The site on this target, a DUF6968 domain-containing protein from Gammaproteobacteria, poses a problem of mixed chemistry. A strand and a neighbouring helix present aliphatic and aromatic side chains among polar and charged ones, with loops on either side. A binder must cover the nonpolar surface while finding partners for any polar groups it shields from water.

Target sequence: MALVSKLSDVIATREIELVLKDGAKETYLVSIARPELAETRDSYVCAHEFLSETFEKIINIHGVDPFQALELSIKSIAPYLEYLERKRGGIFHFSGEPGHCFPKSKQV

Starting minibinder, 89 residues: SSELEKLYAEFVKHMQGDDVEDIKNIGGKIIKEVKKIGAEEEAVKKIKSKFDKFIKVLKDEGIKPKQAVKLVEALDLYEEIVILIVIEQ

Computed backbone of the complex, before any changes:
Amino acid sequence: MALVSKLSDVIATREIELVLKDGAKETYLVSIARPELAETRDSYVCAHEFLSETFEKIINIHGVDPFQALELSIKSIAPYLEYLERKRGGIFHFSGEPGHCFPKSKQV
Amino acid sequence: SSELEKLYAEFVKHMQGDDVEDIKNIGGKIIKEVKKIGAEEEAVKKIKSKFDKFIKVLKDEGIKPKQAVKLVEALDLYEEIVILIVIEQ
């Protein structure tokens, strides 16, 4: 099954698989786009997307410059995936091994 | 985009400015929105505490928000709000 991102200027992707307690598996494509100047021109935006066959969510993360926007956008990926794991009762796998392998945010 | 995302963008704008009062005002709006979207009491207390701490640092040091972008207290705010944006949507 081929998942196609709706983001423009995608700079990186990762395919992961949510493995549920009953053994069902759901493929997710996580994509991140090039940081760009916001329409308001007073910040930079780095979007990332979570995409599966039945789910799509685009998150726009602002920063004072392209580096901060990129860093914060990347750091917010793991918290959301871990929220999905708790909500769905599953664990993401990357390359057949447990774990999504995104960098951890500072906290929790 | 969500209201919390819009408020965060406004906070990022004010962090490039001169006025601590703008930070106080947007902080109040963010805290109100976090409560409105149903975040847990502990999450609300946490973000409020981080805003209070950052505002205190600005006032005690006599510095402008744009001079404080690299401070730990500012980075804590950026990250906490971003986490709430991704979890509460």

All structures and binding changes here are computational predictions rather than laboratory measurements. At the start, binder helix 1 lies against target Asp42 and His62 to Val64, while helix 5 follows the target helix from Gln68 to Tyr80. Each step makes substitutions in the working design, the best binder so far.

## Step 1: Gln16Phe/Tyr78Ser

With Gln16Phe/Tyr78Ser, predicted affinity decreases relative to the starting design. Binder Gln16 originally hydrogen-bonds to the backbone of target Asp42, and binder Tyr78 rests against target Gln68 and Leu72. The variant has no reliable bound model, but phenylalanine cannot form that bond and serine covers little surface, so either could be responsible.

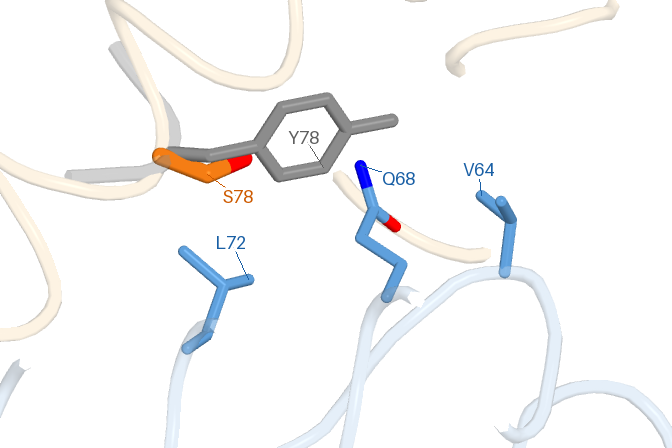
Tyr78Ser near target Gln68 and Leu72, with the old side chain gray, the new one orange and target residues blue. The close-ups each come from a single predicted structure, whose polar contacts are dashed; some don't hold up in repeat predictions, and the text doesn't count them.

## Step 2: Lys46Gln/Val86Phe

The Lys46Gln/Val86Phe variant shows reduced predicted binding. Binder Lys46 only grazes target Val108, whereas binder Val86 sits among target Ile59, Ser76 and Tyr80. A phenyl ring may crowd that space, although the variant cannot be placed with confidence.

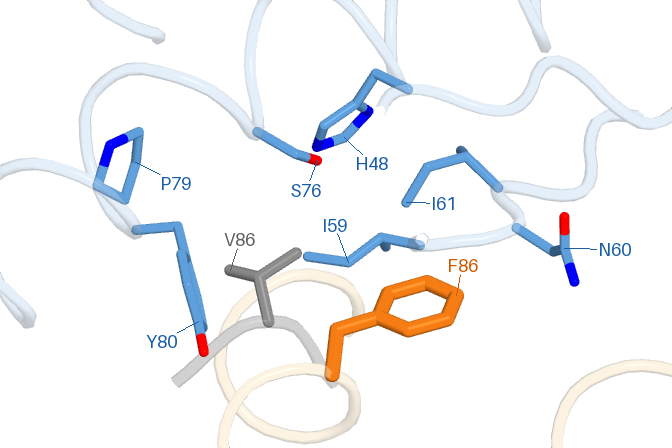
Val86Phe among target Ile59, Ile61, Ser76 and Tyr80.

## Step 3: Val69Leu/Glu88Gln

Here Val69Leu/Glu88Gln is examined. Modelled binding is essentially unaffected, and the pair is not kept. Leucine at binder position 69 skims target Val64 just as valine does, and neither residue at 88 holds a steady contact.

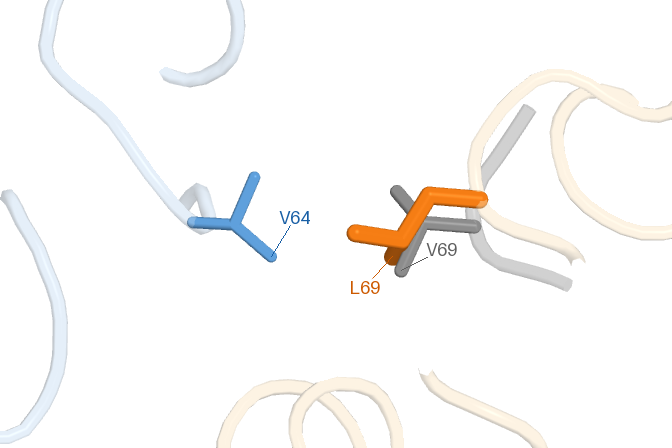
Val69Leu beside target Val64.

## Step 4: Tyr8Ile/Lys13Gln

The computed outcome of Tyr8Ile/Lys13Gln is a loss of target engagement. Binder Tyr8 lies against target His62 and hydrogen-bonds to its backbone, while binder Lys13 touches target Asp42. No dependable pose emerges for the variant; removal of the tyrosine ring and hydroxyl is one plausible cause.

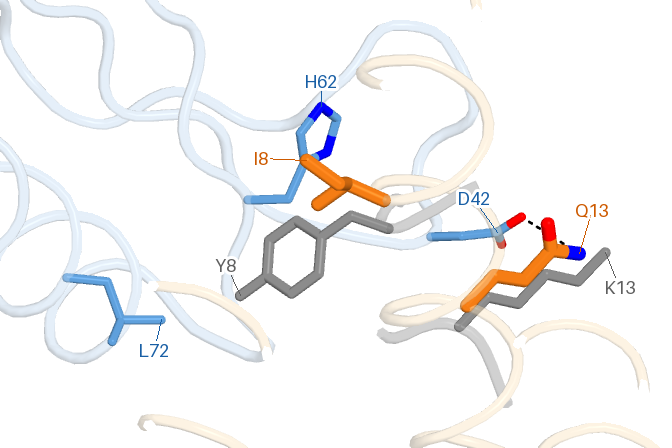
Tyr8Ile/Lys13Gln with target Asp42, His62 and Leu72.

## Step 5: Lys46Glu/Gln89Met

With Lys46Glu/Gln89Met, predicted affinity increases, and the variant becomes the working design. Binder Gln89 only brushes target Lys57 and Ile59, but Met89 hydrogen-bonds to that lysine through its own backbone, suggesting a repositioned terminus. Binder Glu46 makes no lasting contact. Elsewhere, binder Lys13 gains a salt bridge with target Asp42, and helix 5 trades some packing contacts for others. Neither substitution can be credited alone.

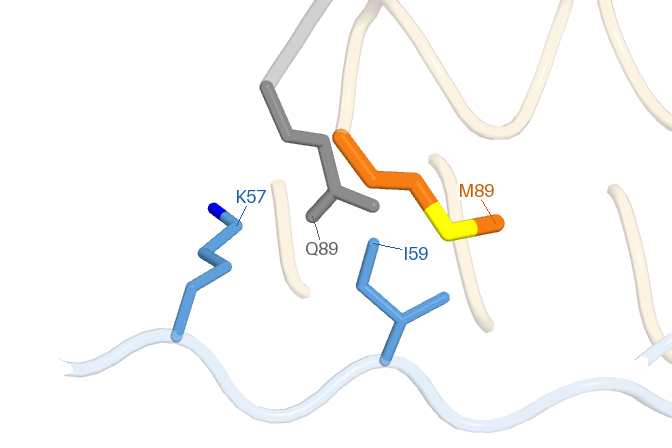
Gln89Met beside target Lys57 and Ile59.

## Step 6: Ala9Trp/Glu80Lys

The Ala9Trp/Glu80Lys variant shows weaker predicted binding. Binder Ala9 sits against target His62, and binder Glu80 against target Val108. The variant's pose is uncertain, but tryptophan may be too large for the alanine site, and the charge reversal could also contribute.

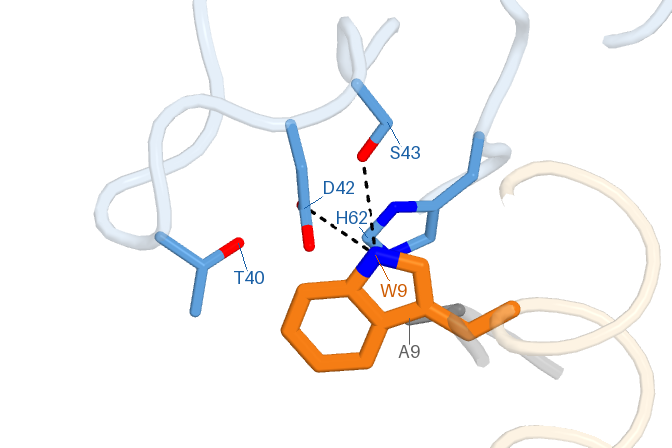
Ala9Trp near target Asp42, Ser43 and His62.

## Step 7: Gln16Lys/Leu75Tyr

Here Gln16Lys/Leu75Tyr is examined. Modelled binding is greatly enhanced, and both substitutions are carried forward. Binder Leu75 has no steady partner, whereas Tyr75 lies against target Gln68 and Glu71 and hydrogen-bonds to the latter. Nearby, binder Tyr78 gains a hydrogen bond to target Gln68.

Binder Lys16 keeps the glutamine's contacts with target Val64 and the Asp42 backbone, while bringing positive charge near that aspartate. The tyrosine's reach and the added charge may both help.

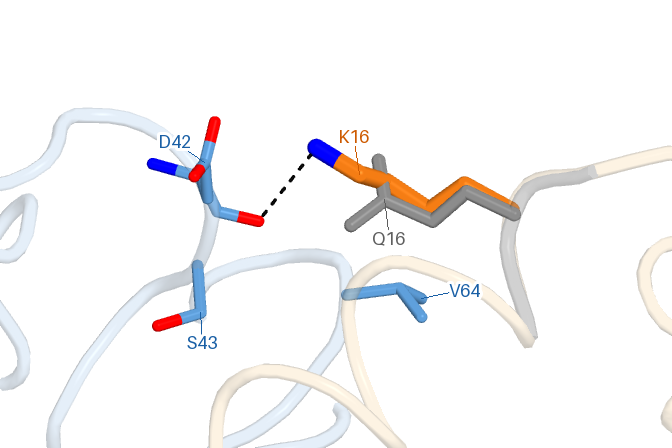
Gln16Lys with target Asp42, Ser43 and Val64.

## Step 8: Val82Arg/Ile83Ala

The computed outcome of Val82Arg/Ile83Ala is a large loss of engagement. Binder Arg82 retains the valine's contact with target Leu72 and adds hydrogen bonds to its backbone and to target Ser76. Binder Ala83 gives up most of the isoleucine's packing against target Ser76 and Pro79. The new bonds probably cannot repay the lost packing and the cost of placing a charge against nonpolar surface.

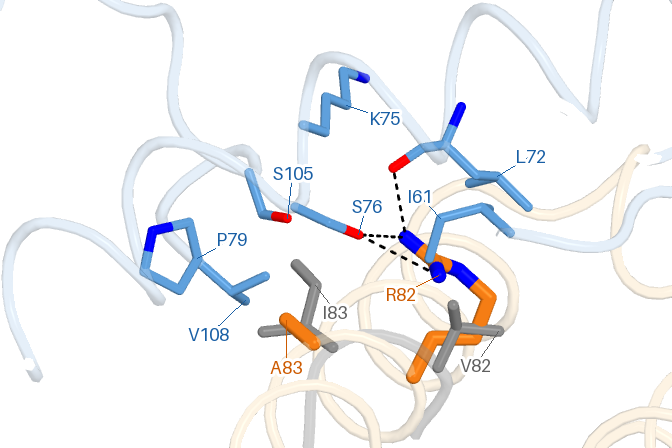
Val82Arg/Ile83Ala with target Leu72, Ser76 and Pro79.

## Step 9: Glu80Val/Val82Thr

With Glu80Val/Val82Thr, predicted affinity decreases. Binder position 80 shifts from target Gln107 to Val108, and position 82 from target Leu72 to Ile61. Despite gains elsewhere, binder Glu5 loses its hold on target His62. Threonine's hydroxyl may be poorly suited to these aliphatic neighbours.

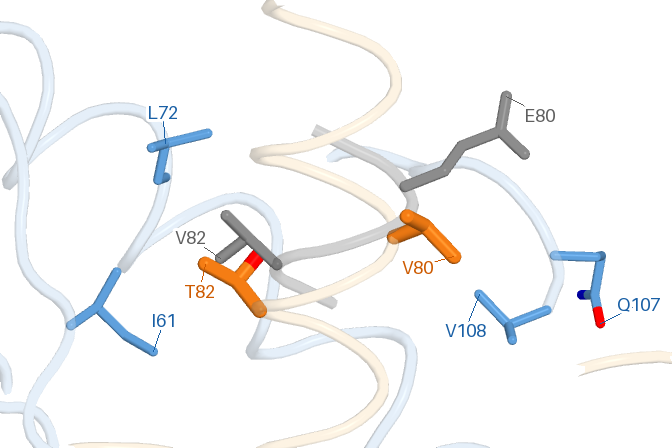
Glu80Val/Val82Thr with target Ile61, Leu72, Gln107 and Val108.

## Step 10: Val69Phe/Val86Ala

The Val69Phe/Val86Ala variant shows improved predicted binding and becomes the working design. Binder Phe69 reaches target Val64 and Gln68, where valine has no steady contact, and binder Tyr75 gains a hydrogen bond to that glutamine. Binder Ala86 only grazes target Ile59 and Ile61, which valine contacts firmly. The new aromatic packing may outweigh this loss, or the smaller residue may let helix 5 settle.

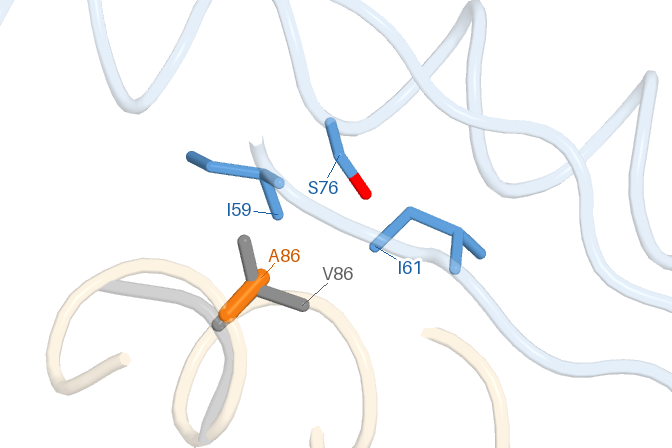
Val86Ala near target Ile59, Ile61 and Ser76.

## Step 11: Lys13Glu/Ile83Met

Here Lys13Glu/Ile83Met is examined. Modelled binding is sharply diminished. Binder Glu13 forfeits the salt bridge with target Asp42 and presents a like charge instead. Binder Met83 adds target Lys75 and Ser105 to the isoleucine's partners, but binder Tyr75 and Tyr78 each lose a contact with target Gln68. The charge reversal is the likelier cause, though it is not isolated.

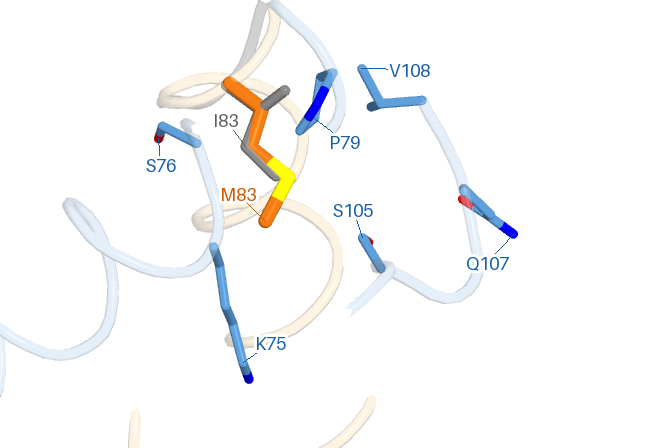
Ile83Met among target Lys75, Pro79, Ser105 and Val108.

## Step 12: Tyr75Phe/Ile83Phe

For Tyr75Phe/Ile83Phe, the computed outcome is a loss of engagement. Without its hydroxyl, binder residue 75 loses the hydrogen bonds to target Gln68 and Glu71. Binder Phe83 spreads across target Lys75, Ser76, Pro79 and Ser105, while binder Val82 leaves target Leu72 for Ile61. The broader packing apparently does not replace the polar bonds.

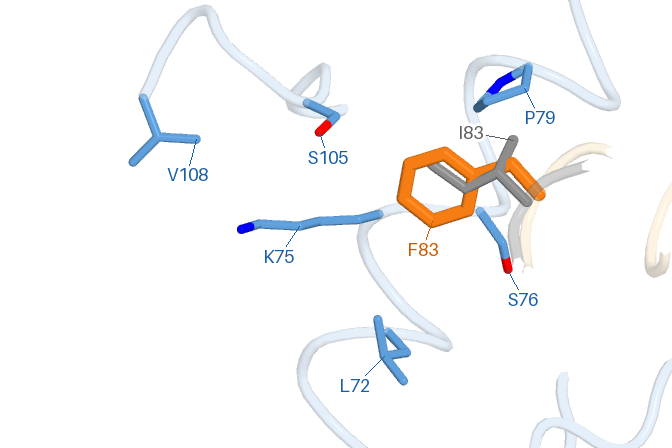
Ile83Phe among target Lys75, Ser76, Pro79 and Ser105.

## Step 13: Glu5Arg/Ala86Val

With Glu5Arg/Ala86Val, predicted affinity falls steeply. Binder Glu5 hydrogen-bonds to target Asn60 and His62; arginine loses both bonds and approaches the positive charge of target Lys57. Other helix 1 contacts also lapse. Binder Val86 recovers packing against target Ile59 and Ile61, which points to the arginine as the probable liability.

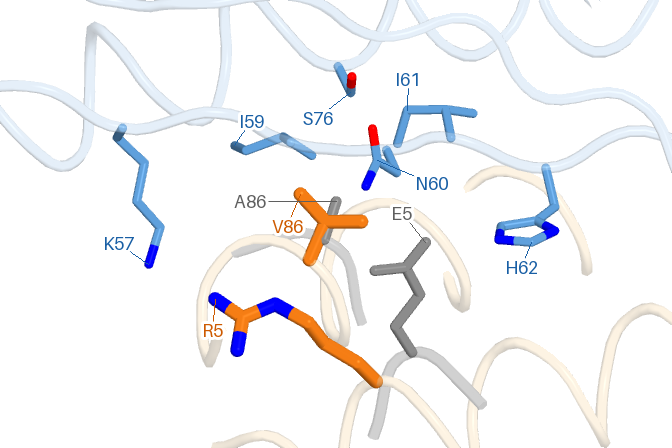
Glu5Arg/Ala86Val with target Lys57, Ile59, Asn60, Ile61 and His62.

## Step 14: Ala9Leu/Lys16Gln

The Ala9Leu/Lys16Gln variant shows greatly reduced predicted binding. Both positions keep their target partners, so their own contacts do not explain the result. Binder Glu5, however, loses its interactions with target His62. Leucine may crowd that histidine, and removing the positive charge near target Asp42 may add to the cost.

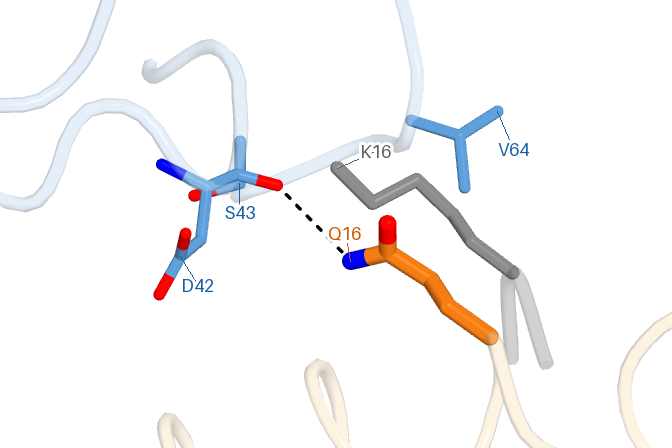
Lys16Gln with target Asp42, Ser43 and Val64.

## Step 15: Glu5Gln/Asp76Glu

Here Glu5Gln/Asp76Glu is examined. Modelled binding is strongly diminished, although both substitutions are conservative. Binder Gln5 loses the hydrogen bonds to target Asn60 and His62, and binder Glu76 loses the aspartate's salt bridge with target Lys106. Charge may matter at the first position and side-chain length at the second.

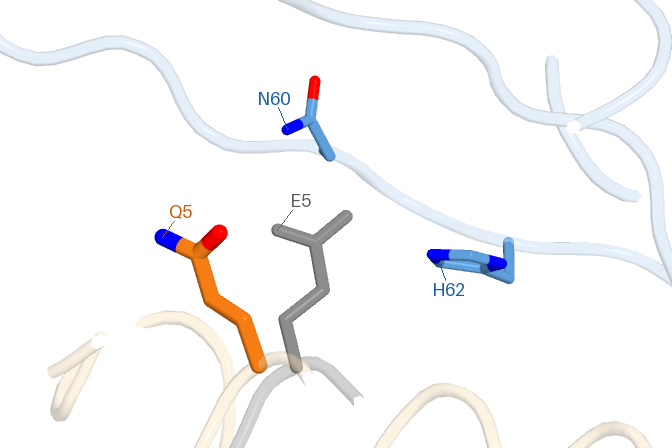
Glu5Gln beside target Asn60 and His62.

## Step 16: Val82Asn/Ile87Val

The computed outcome of Val82Asn/Ile87Val is a large loss of engagement. Binder Asn82 still touches target Leu72, but its amide gains no hydrogen bond to the target, probably making burial costly. The shorter binder Val87 no longer reaches target Tyr83.

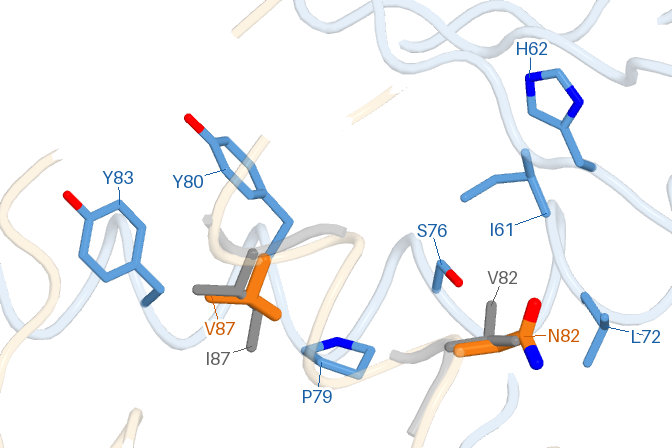
Val82Asn/Ile87Val with target Leu72, Pro79, Tyr80 and Tyr83.

## Step 17: Ala9Pro/Phe69Thr

With Ala9Pro/Phe69Thr, predicted affinity decreases. Binder Pro9 still meets target His62, but proline may distort helix 1, consistent with binder Glu5 losing its hydrogen bonds. Binder Thr69 surrenders the ring's packing against target Val64 and only skims target Gln68.

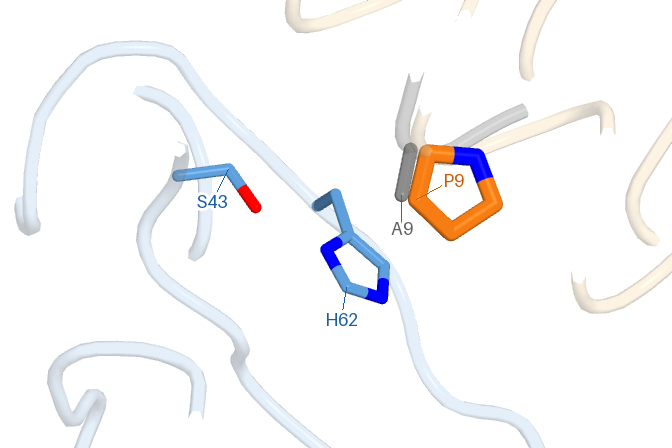
Ala9Pro near target Ser43 and His62.

## Step 18: Lys13Ile/Glu79Asn

The Lys13Ile/Glu79Asn variant shows reduced predicted binding. Binder Ile13 still touches target Asp42, and binder Asn79 still touches target Leu72, but the salt bridges to target Asp42 and Lys75 are gone. Packing alone seems insufficient to replace these charge pairs.

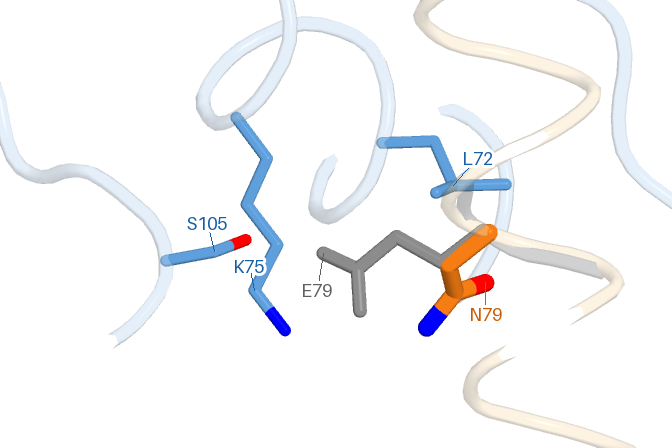
Glu79Asn with target Leu72, Lys75 and Ser105.

## What the predictions favor

The best design is that of step 10, carrying Gln16Lys/Lys46Glu/Val69Phe/Leu75Tyr/Val86Ala/Gln89Met. Its interface is modelled with confidence, and its predicted binding is far better than the starting design's.

Final sequence: SSELEKLYAEFVKHMKGDDVEDIKNIGGKIIKEVKKIGAEEEAVKEIKSKFDKFIKVLKDEGIKPKQAFKLVEAYDLYEEIVILIAIEM

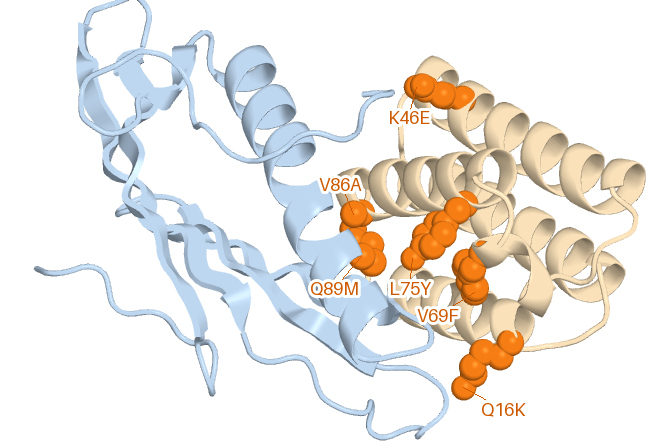
The final complex, with the target pale blue, the binder pale orange and side chains that differ from the start as orange spheres.

Because the substitutions come in pairs, preferences at single positions are inferences. On binder helix 1, the predictions favor glutamate at 5 for target Asn60 and His62, tyrosine at 8 and a small alanine at 9 against that histidine, valine at 12 over the end of the strand, and lysines at 13 and 16 beside target Asp42.

Along the target helix, they favor an aromatic ring at binder position 69 and tyrosines at 75 and 78, which cluster around target Gln68. Binder Asp76 and Glu79 supply acidic partners for target Lys106 and Lys75, respectively. Binder Val82, Ile83 and Ile87 provide branched aliphatic packing, alanine suffices at 86, and the backbone at 89 reaches target Lys57.

The predictions disfavor removing or reversing the charges at binder positions 5 and 13, bulk or proline at 9, loss of the hydroxyl at 75, polar residues at 82, and a large ring at 86. Extra contacts, such as those of methionine or phenylalanine at 83, do not by themselves ensure better predicted binding.